Designing a minibinder against a bacterial TfoX N-terminal domain-containing protein

The target is a bacterial TfoX N-terminal domain-containing protein: MTPEERFATIIEALLSHPDVTPPEDGPQSKKRFGSSGLRIQNKIFAMLVKGKLVVKLPRPRVDALITSGEGERFDPGHGRPMKEWVAVEPTSEEGWLDLSREAMEFVASQHSRGSHVSE

The starting minibinder is: MSEPQRRELERLERERAAFRRFADRYIARAERRNGPGPSEEEQEAIEQTYIYYAARISEVEAS

Predicted complex (target, then binder):
Amino acid sequence: MTPEERFATIIEALLSHPDVTPPEDGPQSKKRFGSSGLRIQNKIFAMLVKGKLVVKLPRPRVDALITSGEGERFDPGHGRPMKEWVAVEPTSEEGWLDLSREAMEFVASQHSRGSHVSE
Amino acid sequence: MSEPQRRELERLERERAAFRRFADRYIARAERRNGPGPSEEEQEAIEQTYIYYAARISEVEAS
């Protein structure tokens, strides 16, 4: 399964969540080129860059992935690697799906920090 | 790479460069006189903008 196919499977799996929007249906994009990442509450949490999964995770989680050799710190092109973003090589679909789900929950929790919500 | 794709890439790169100048000035202003720097929400917005450009540029390069 190609990285593109793996990411498409993740998109389908996570679109069941009511606050998740797909890459091409973002508020700014109606273009055929536009895959700008998976968003939760309009914040990007996961994307595919050069065959790698790029996700936002808590810094200790990012550091652990780097230390284990599973990931590299992500630089979005301004020469300053980001502390909470990691690029992960394809290993298995379930590994990427689990990481993407972690990122979804992390980003959602950051946005609701000032308003604690119980179920 | 097609000519429309090259034009789109150049546009995105120019927009990212313009945003970088804005963001650098904004951060410097927020840190002036021992200021606290940008808020968490502002830092996230700046981050999300860079992430958006990275995703778009990568997709245009790959298409």

All structures and outcomes here are computational predictions, untested by experiment.

What does E47→W/Y50→Q, in the binder's second helix, do to the starting design, our baseline?

Prediction: The mutant is predicted to bind much more weakly. In the baseline, binder E47 forms a salt bridge with target K56 and a hydrogen bond with W85, while binder Y50 rests against target P76 and H78. The mutant cannot be placed reliably on the target, and losing either the charge or the tyrosine ring could be responsible.

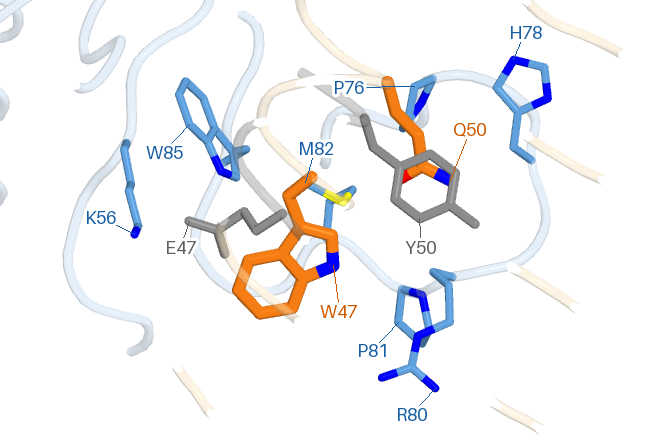
E47→W/Y50→Q, with old side chains in gray, new ones in orange, and target residues including K56, P76, H78 and W85 in blue. Only one of the repeated predictions is pictured each time, with dashes for its possible hydrogen bonds; only those that persist from model to model count as bonds in the text.

What about Q48→K, in the same helix?

Prediction: Predicted affinity is far lower. Binder Q48 lies against target K43 and I44 and hydrogen-bonds to the I44 backbone. Lysine gives up the amide and would bring a positive charge near target K43, although there is no dependable mutant structure to confirm this explanation.

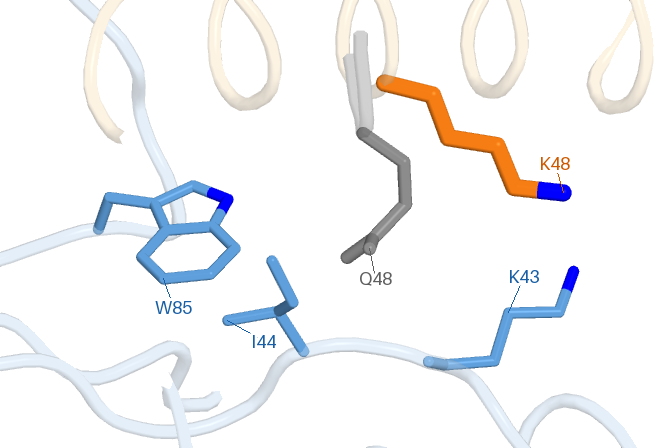
Q48→K with target K43, I44 and W85.

How does Y50→N/E59→L fare?

Prediction: It is predicted to bind more weakly, and its placement is uncertain. Asparagine is probably too small to cover target P76 and H78 as tyrosine does. Binder E59, near the end of the second helix, touches target S35 in the baseline, and the effect of leucine there cannot be separated out.

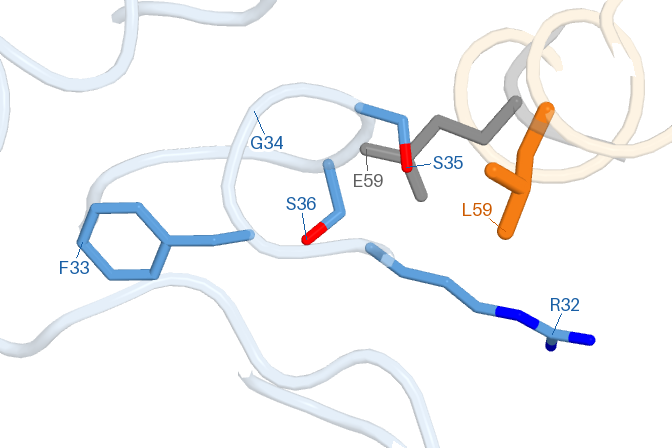
E59→L with the target loop from R32 to S36.

Does E61→D, near the binder's C-terminus, matter?

Prediction: Predicted affinity is about the same. Binder E61 only grazes target K50, and the shorter aspartate has no lasting contact, so little seems to be at stake. The baseline stays.

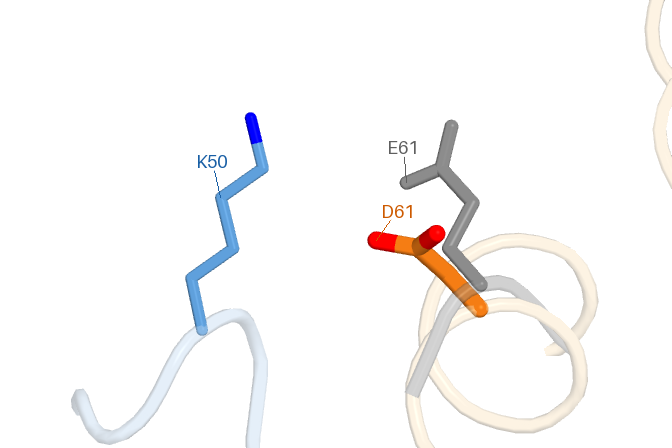
E61→D with target K50.

What happens with E44→K/Q48→L, early in the second helix?

Prediction: Much weaker binding is predicted, with no convincing bound arrangement. Binder E44 forms a salt bridge with target K43, which lysine could turn into repulsion. Leucine at binder position 48 also lacks the amide that bonds to the target backbone. Either could be costly.

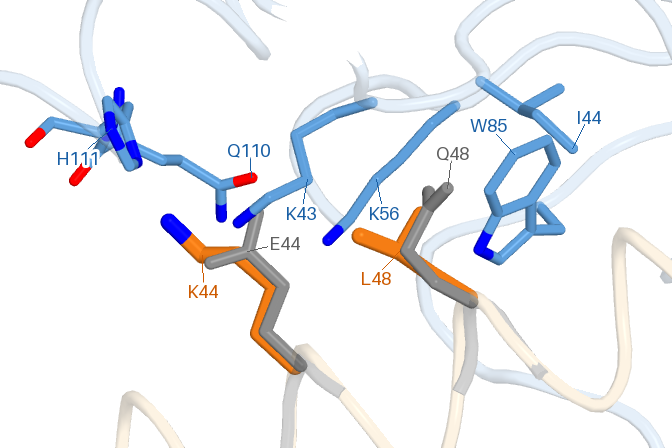
E44→K/Q48→L laid onto the baseline's pose, with target K43, I44, K56 and H111.

What if the binder gains an acid midway along that helix, with Y52→E?

Prediction: Predicted affinity hardly moves, and the edit is not kept. Binder Y52 skims target S36, R39 and I44. Glutamate makes a salt bridge with R39 and sits against I44, while binder E47 loses its packing against target K56. The new charge pair may only repay the cost of shedding water.

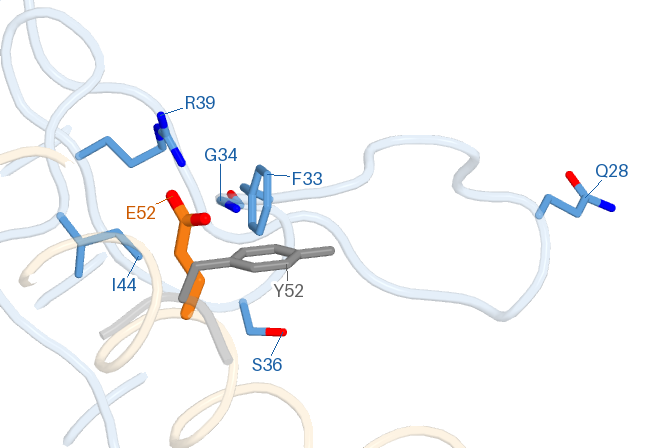
Y52→E with target S36, R39 and I44.

How do the aromatic side chains of R56→W/S58→Y, farther along, affect binding?

Prediction: This mutant is predicted to bind more weakly. Binder R56 brushes target F33 and G34, whereas tryptophan finds no stable partner. Tyrosine keeps binder position 58 against target V49 and also reaches K50, but binder E47 loses its packing against target K56. These contacts do not clearly explain the decline.

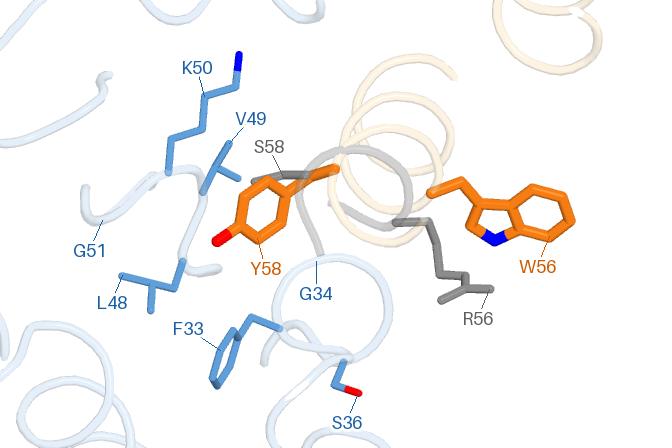
R56→W/S58→Y with target F33, G34, V49 and K50.

What comes of E59→A/S63→L, at the binder's C-terminal end?

Prediction: Predicted affinity is higher, and this mutant becomes the baseline. Alanine keeps the contact with target S35 without glutamate's charge, which may suit that loop better. Binder S63 only grazes target F33, and leucine there makes no consistent contact. Elsewhere, binder A55 gains contact with target M47, while binder E47 loses packing against target K56. Neither edit can take sole credit.

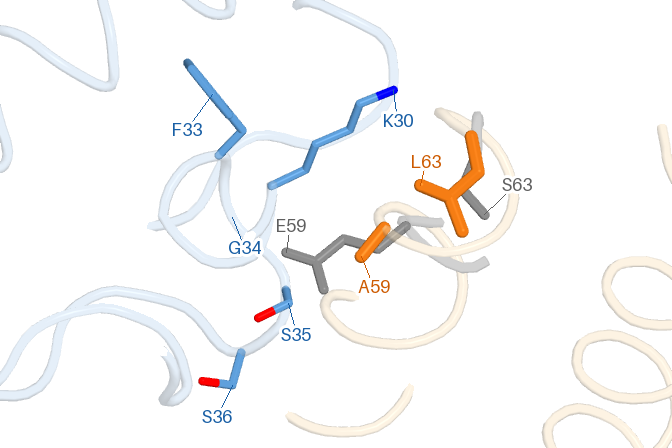
E59→A/S63→L with target F33, G34, S35 and S36.

On this baseline, what does R20→M/I51→H, with an edit in each helix, do?

Prediction: The pair is predicted to bind far more weakly, and no trustworthy complex emerges. Binder R20 lies against target H78 and hydrogen-bonds to its backbone. Binder I51 sits in a hydrophobic patch formed by target I44, M47, F74 and W85. Polar histidine seems a poor match there, though methionine may contribute too.

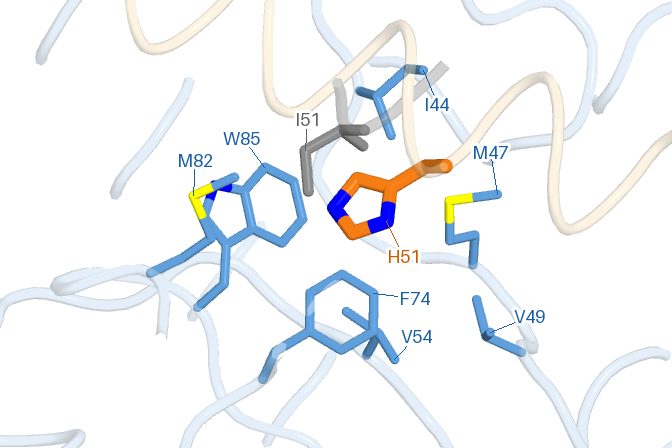
I51→H with target I44, M47, F74 and W85.

And I51→Q by itself?

Prediction: Predicted affinity is again far lower, with no reliable placement. This isolates binder position 51. An amide buried among the target's nonpolar side chains would probably lose its hydrogen bonds to water without finding replacements.

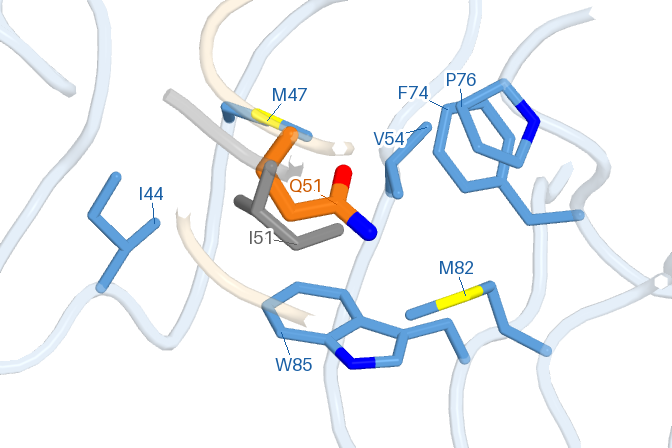
I51→Q with target I44, M47, F74 and W85.

Where does I51→M/R56→F land?

Prediction: It is predicted to bind more weakly. Methionine stays in the patch and reaches target P76 and M82, but leaves I44, and binder A55 loses target M47. Phenylalanine lies against target F33, G34 and S36, while the backbone hydrogen bond between binder position 56 and target S35 disappears. Isoleucine's branched shape may matter along with its oiliness, but the paired edits leave that open.

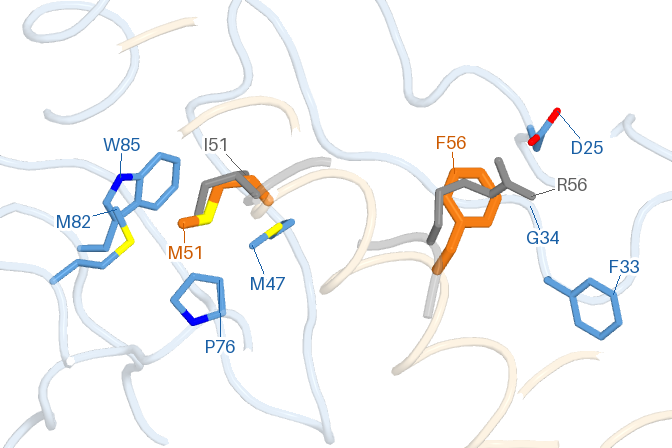
I51→M/R56→F with target F33, G34, M47, P76, M82 and W85.

What does Q48→L do when binder E44 is left alone?

Prediction: Predicted affinity drops steeply, and the binder has no well-defined position. Leucine is close to glutamine in size, but its side chain cannot hydrogen-bond to the backbone of target I44. Together with the lysine result, this suggests that the site needs glutamine's neutral amide.

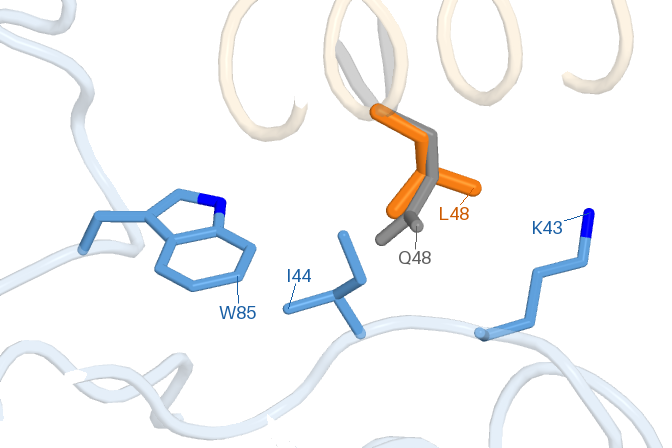
Q48→L laid onto the baseline's pose, with target K43, I44 and W85.

How does the middle of the second helix respond to Y52→I/A54→W?

Prediction: The mutant is predicted to bind much more weakly. Binder A54 fits against target F74 and P76, while binder Y52 has only glancing contact with target R39 and I44. Since position 52 tolerates glutamate, crowding by tryptophan is the likelier cause, though no credible complex is available to show it.

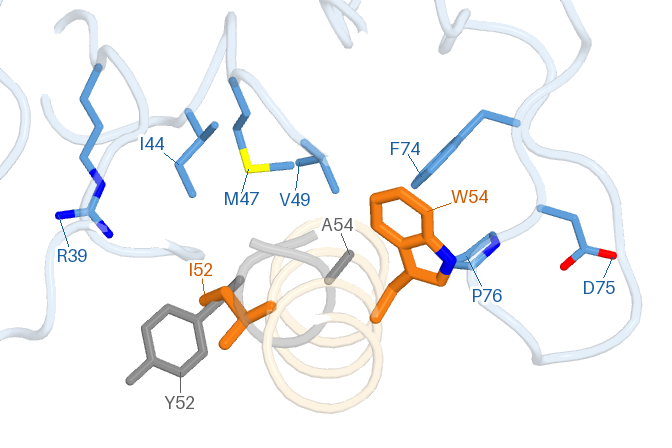
Y52→I/A54→W with target R39, I44, F74 and P76.

What about R20→I, in the first helix?

Prediction: It is predicted to bind more tightly and becomes the baseline. Isoleucine gives up the hydrogen bond to the backbone of target H78 but still rests against that residue, and binder D24 gains a salt bridge with target R80. Removing the binder's arginine plausibly makes it easier for the positive R80 to approach.

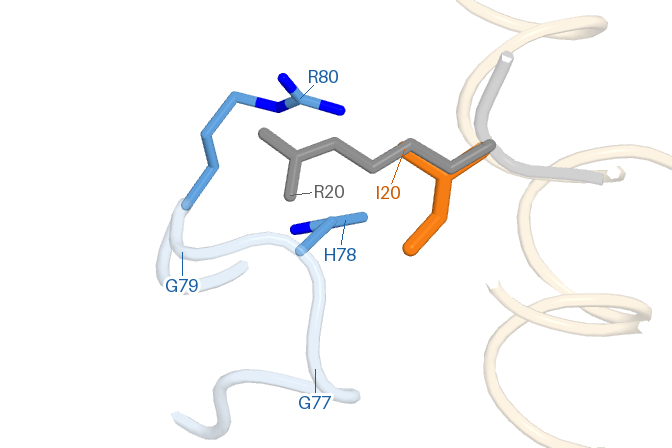
R20→I with target G77, H78, G79 and R80.

What is the effect of R29→E/A59→E, which adds an acid to each helix?

Prediction: Predicted affinity is lower. Binder position 29 has no persistent target contact with either side chain. Binder E59 hydrogen-bonds to target S35 but also sits near the negative target D25. Repulsion may outweigh the hydrogen bond, although an indirect effect from position 29 remains possible.

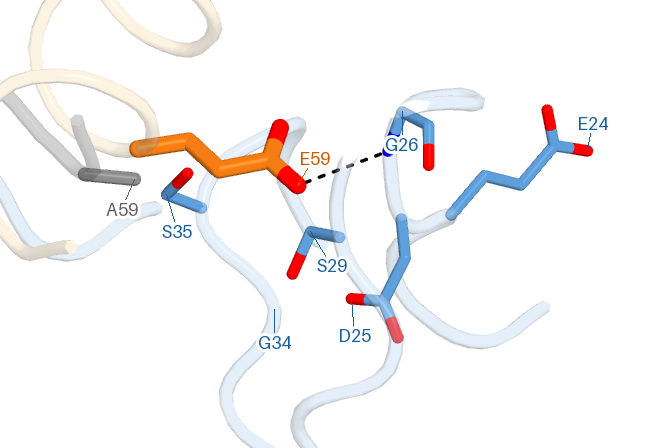
A59→E with target E24, D25 and S35.

Does E47→D/A59→Q shift the balance?

Prediction: Predicted affinity is essentially unchanged, so the baseline stands. The shorter binder D47 keeps target M82 but loses W85 and the salt bridge to K56. Binder E44 pairs with target K56 instead, giving up its packing against K43. Binder Q59 trades target S35 for S36 and hydrogen-bonds to the backbone of target E24, while the backbone of binder A55 bonds to target S36. Gains and losses may cancel.

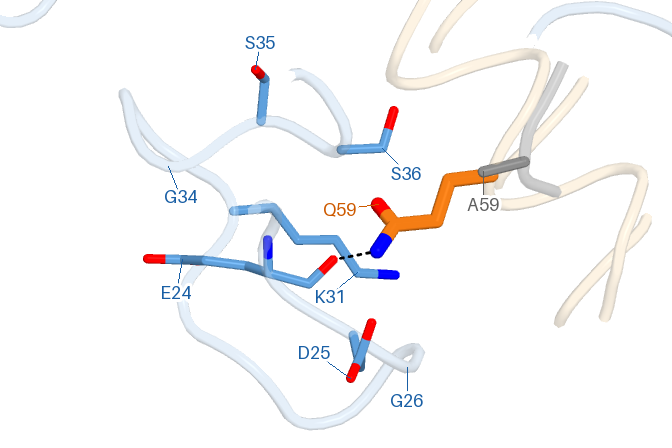
A59→Q with target E24, S35 and S36.

How do the neighboring edits S58→A/A59→I fare?

Prediction: Tighter binding is predicted, and both edits join the baseline. Alanine at binder position 58 stays against target V49 but loses serine's hydrogen bond to the backbone of target L48. Binder I59 spreads across target F33, G34, S35 and S36, where alanine reaches only S35. Broader, uncharged coverage of this loop is a plausible reason, though neither edit is tested alone.

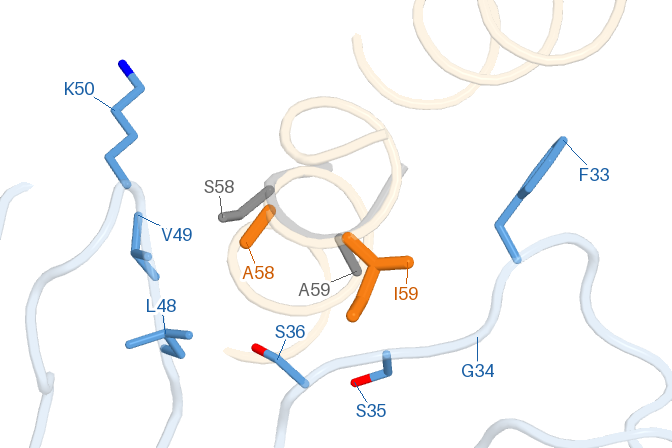
S58→A/A59→I with target F33 through S36, L48 and V49.

What follows from Y50→K/V60→S, both in the second helix?

Prediction: Predicted affinity is far lower. Lysine at binder position 50 keeps target P76 but loses H78, and serine loses the contact binder V60 has with target F33. Binder E44 leaves target H111 and pairs with K43, and binder E47 gains a hydrogen bond to target W85. These polar gains apparently cannot replace the packing against the target's rings.

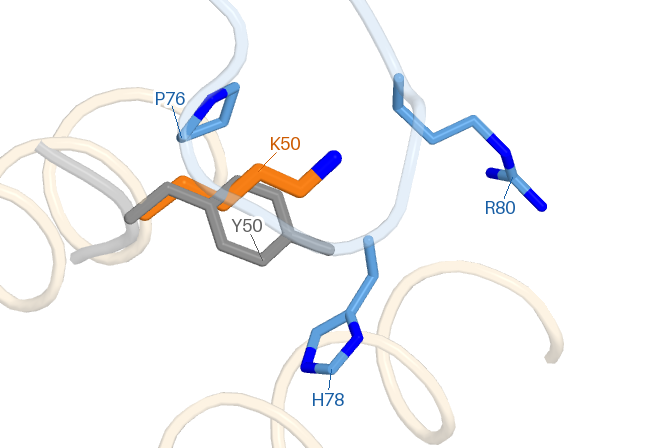
Y50→K with target P76, H78 and R80.

The best design carries R20→I/S58→A/E59→I/S63→L relative to the start. It is predicted to bind much more tightly than the starting design, with a confidently modelled interface.

Its sequence is: MSEPQRRELERLERERAAFIRFADRYIARAERRNGPGPSEEEQEAIEQTYIYYAARIAIVEAL

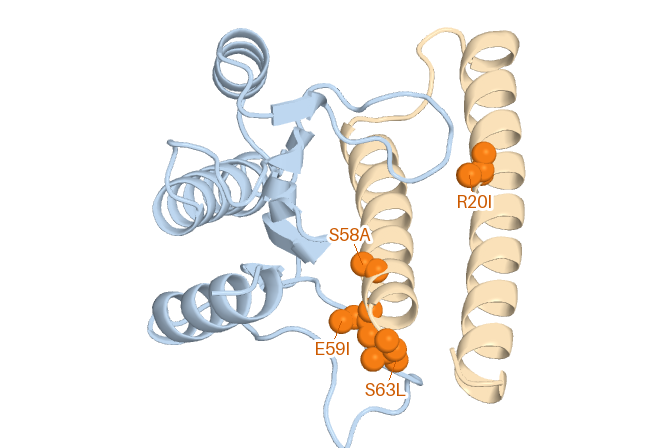
The whole final complex, with the target in pale blue, the binder in pale orange and side chains that differ from the start as orange spheres.

For this target, the predictions favor a helix centered on a branched hydrophobic residue, binder I51, facing target I44, M47, F74 and W85. Around it they favor glutamine at binder position 48, bonded to the backbone of target I44. Paired edits also suggest an aromatic ring at binder position 50 for target P76 and H78, a small residue at 54 against target F74 and P76, and acids at 44 and 47 within reach of target K43 and K56.

At the edges, the predictions favor nonpolar side chains against the target's loops. Binder I20 meets target H78, with binder D24 pairing with target R80. Binder A58 meets target V49, and binder I59 covers target F33 through S36, joined on F33 by binder V60 and L63.

The clearest things to avoid are a polar residue at binder position 51 and loss of the amide at 48. With less certainty, the predictions also disfavor bulk at 54, loss of the ring at 50, and a negative charge at 59 near target D25.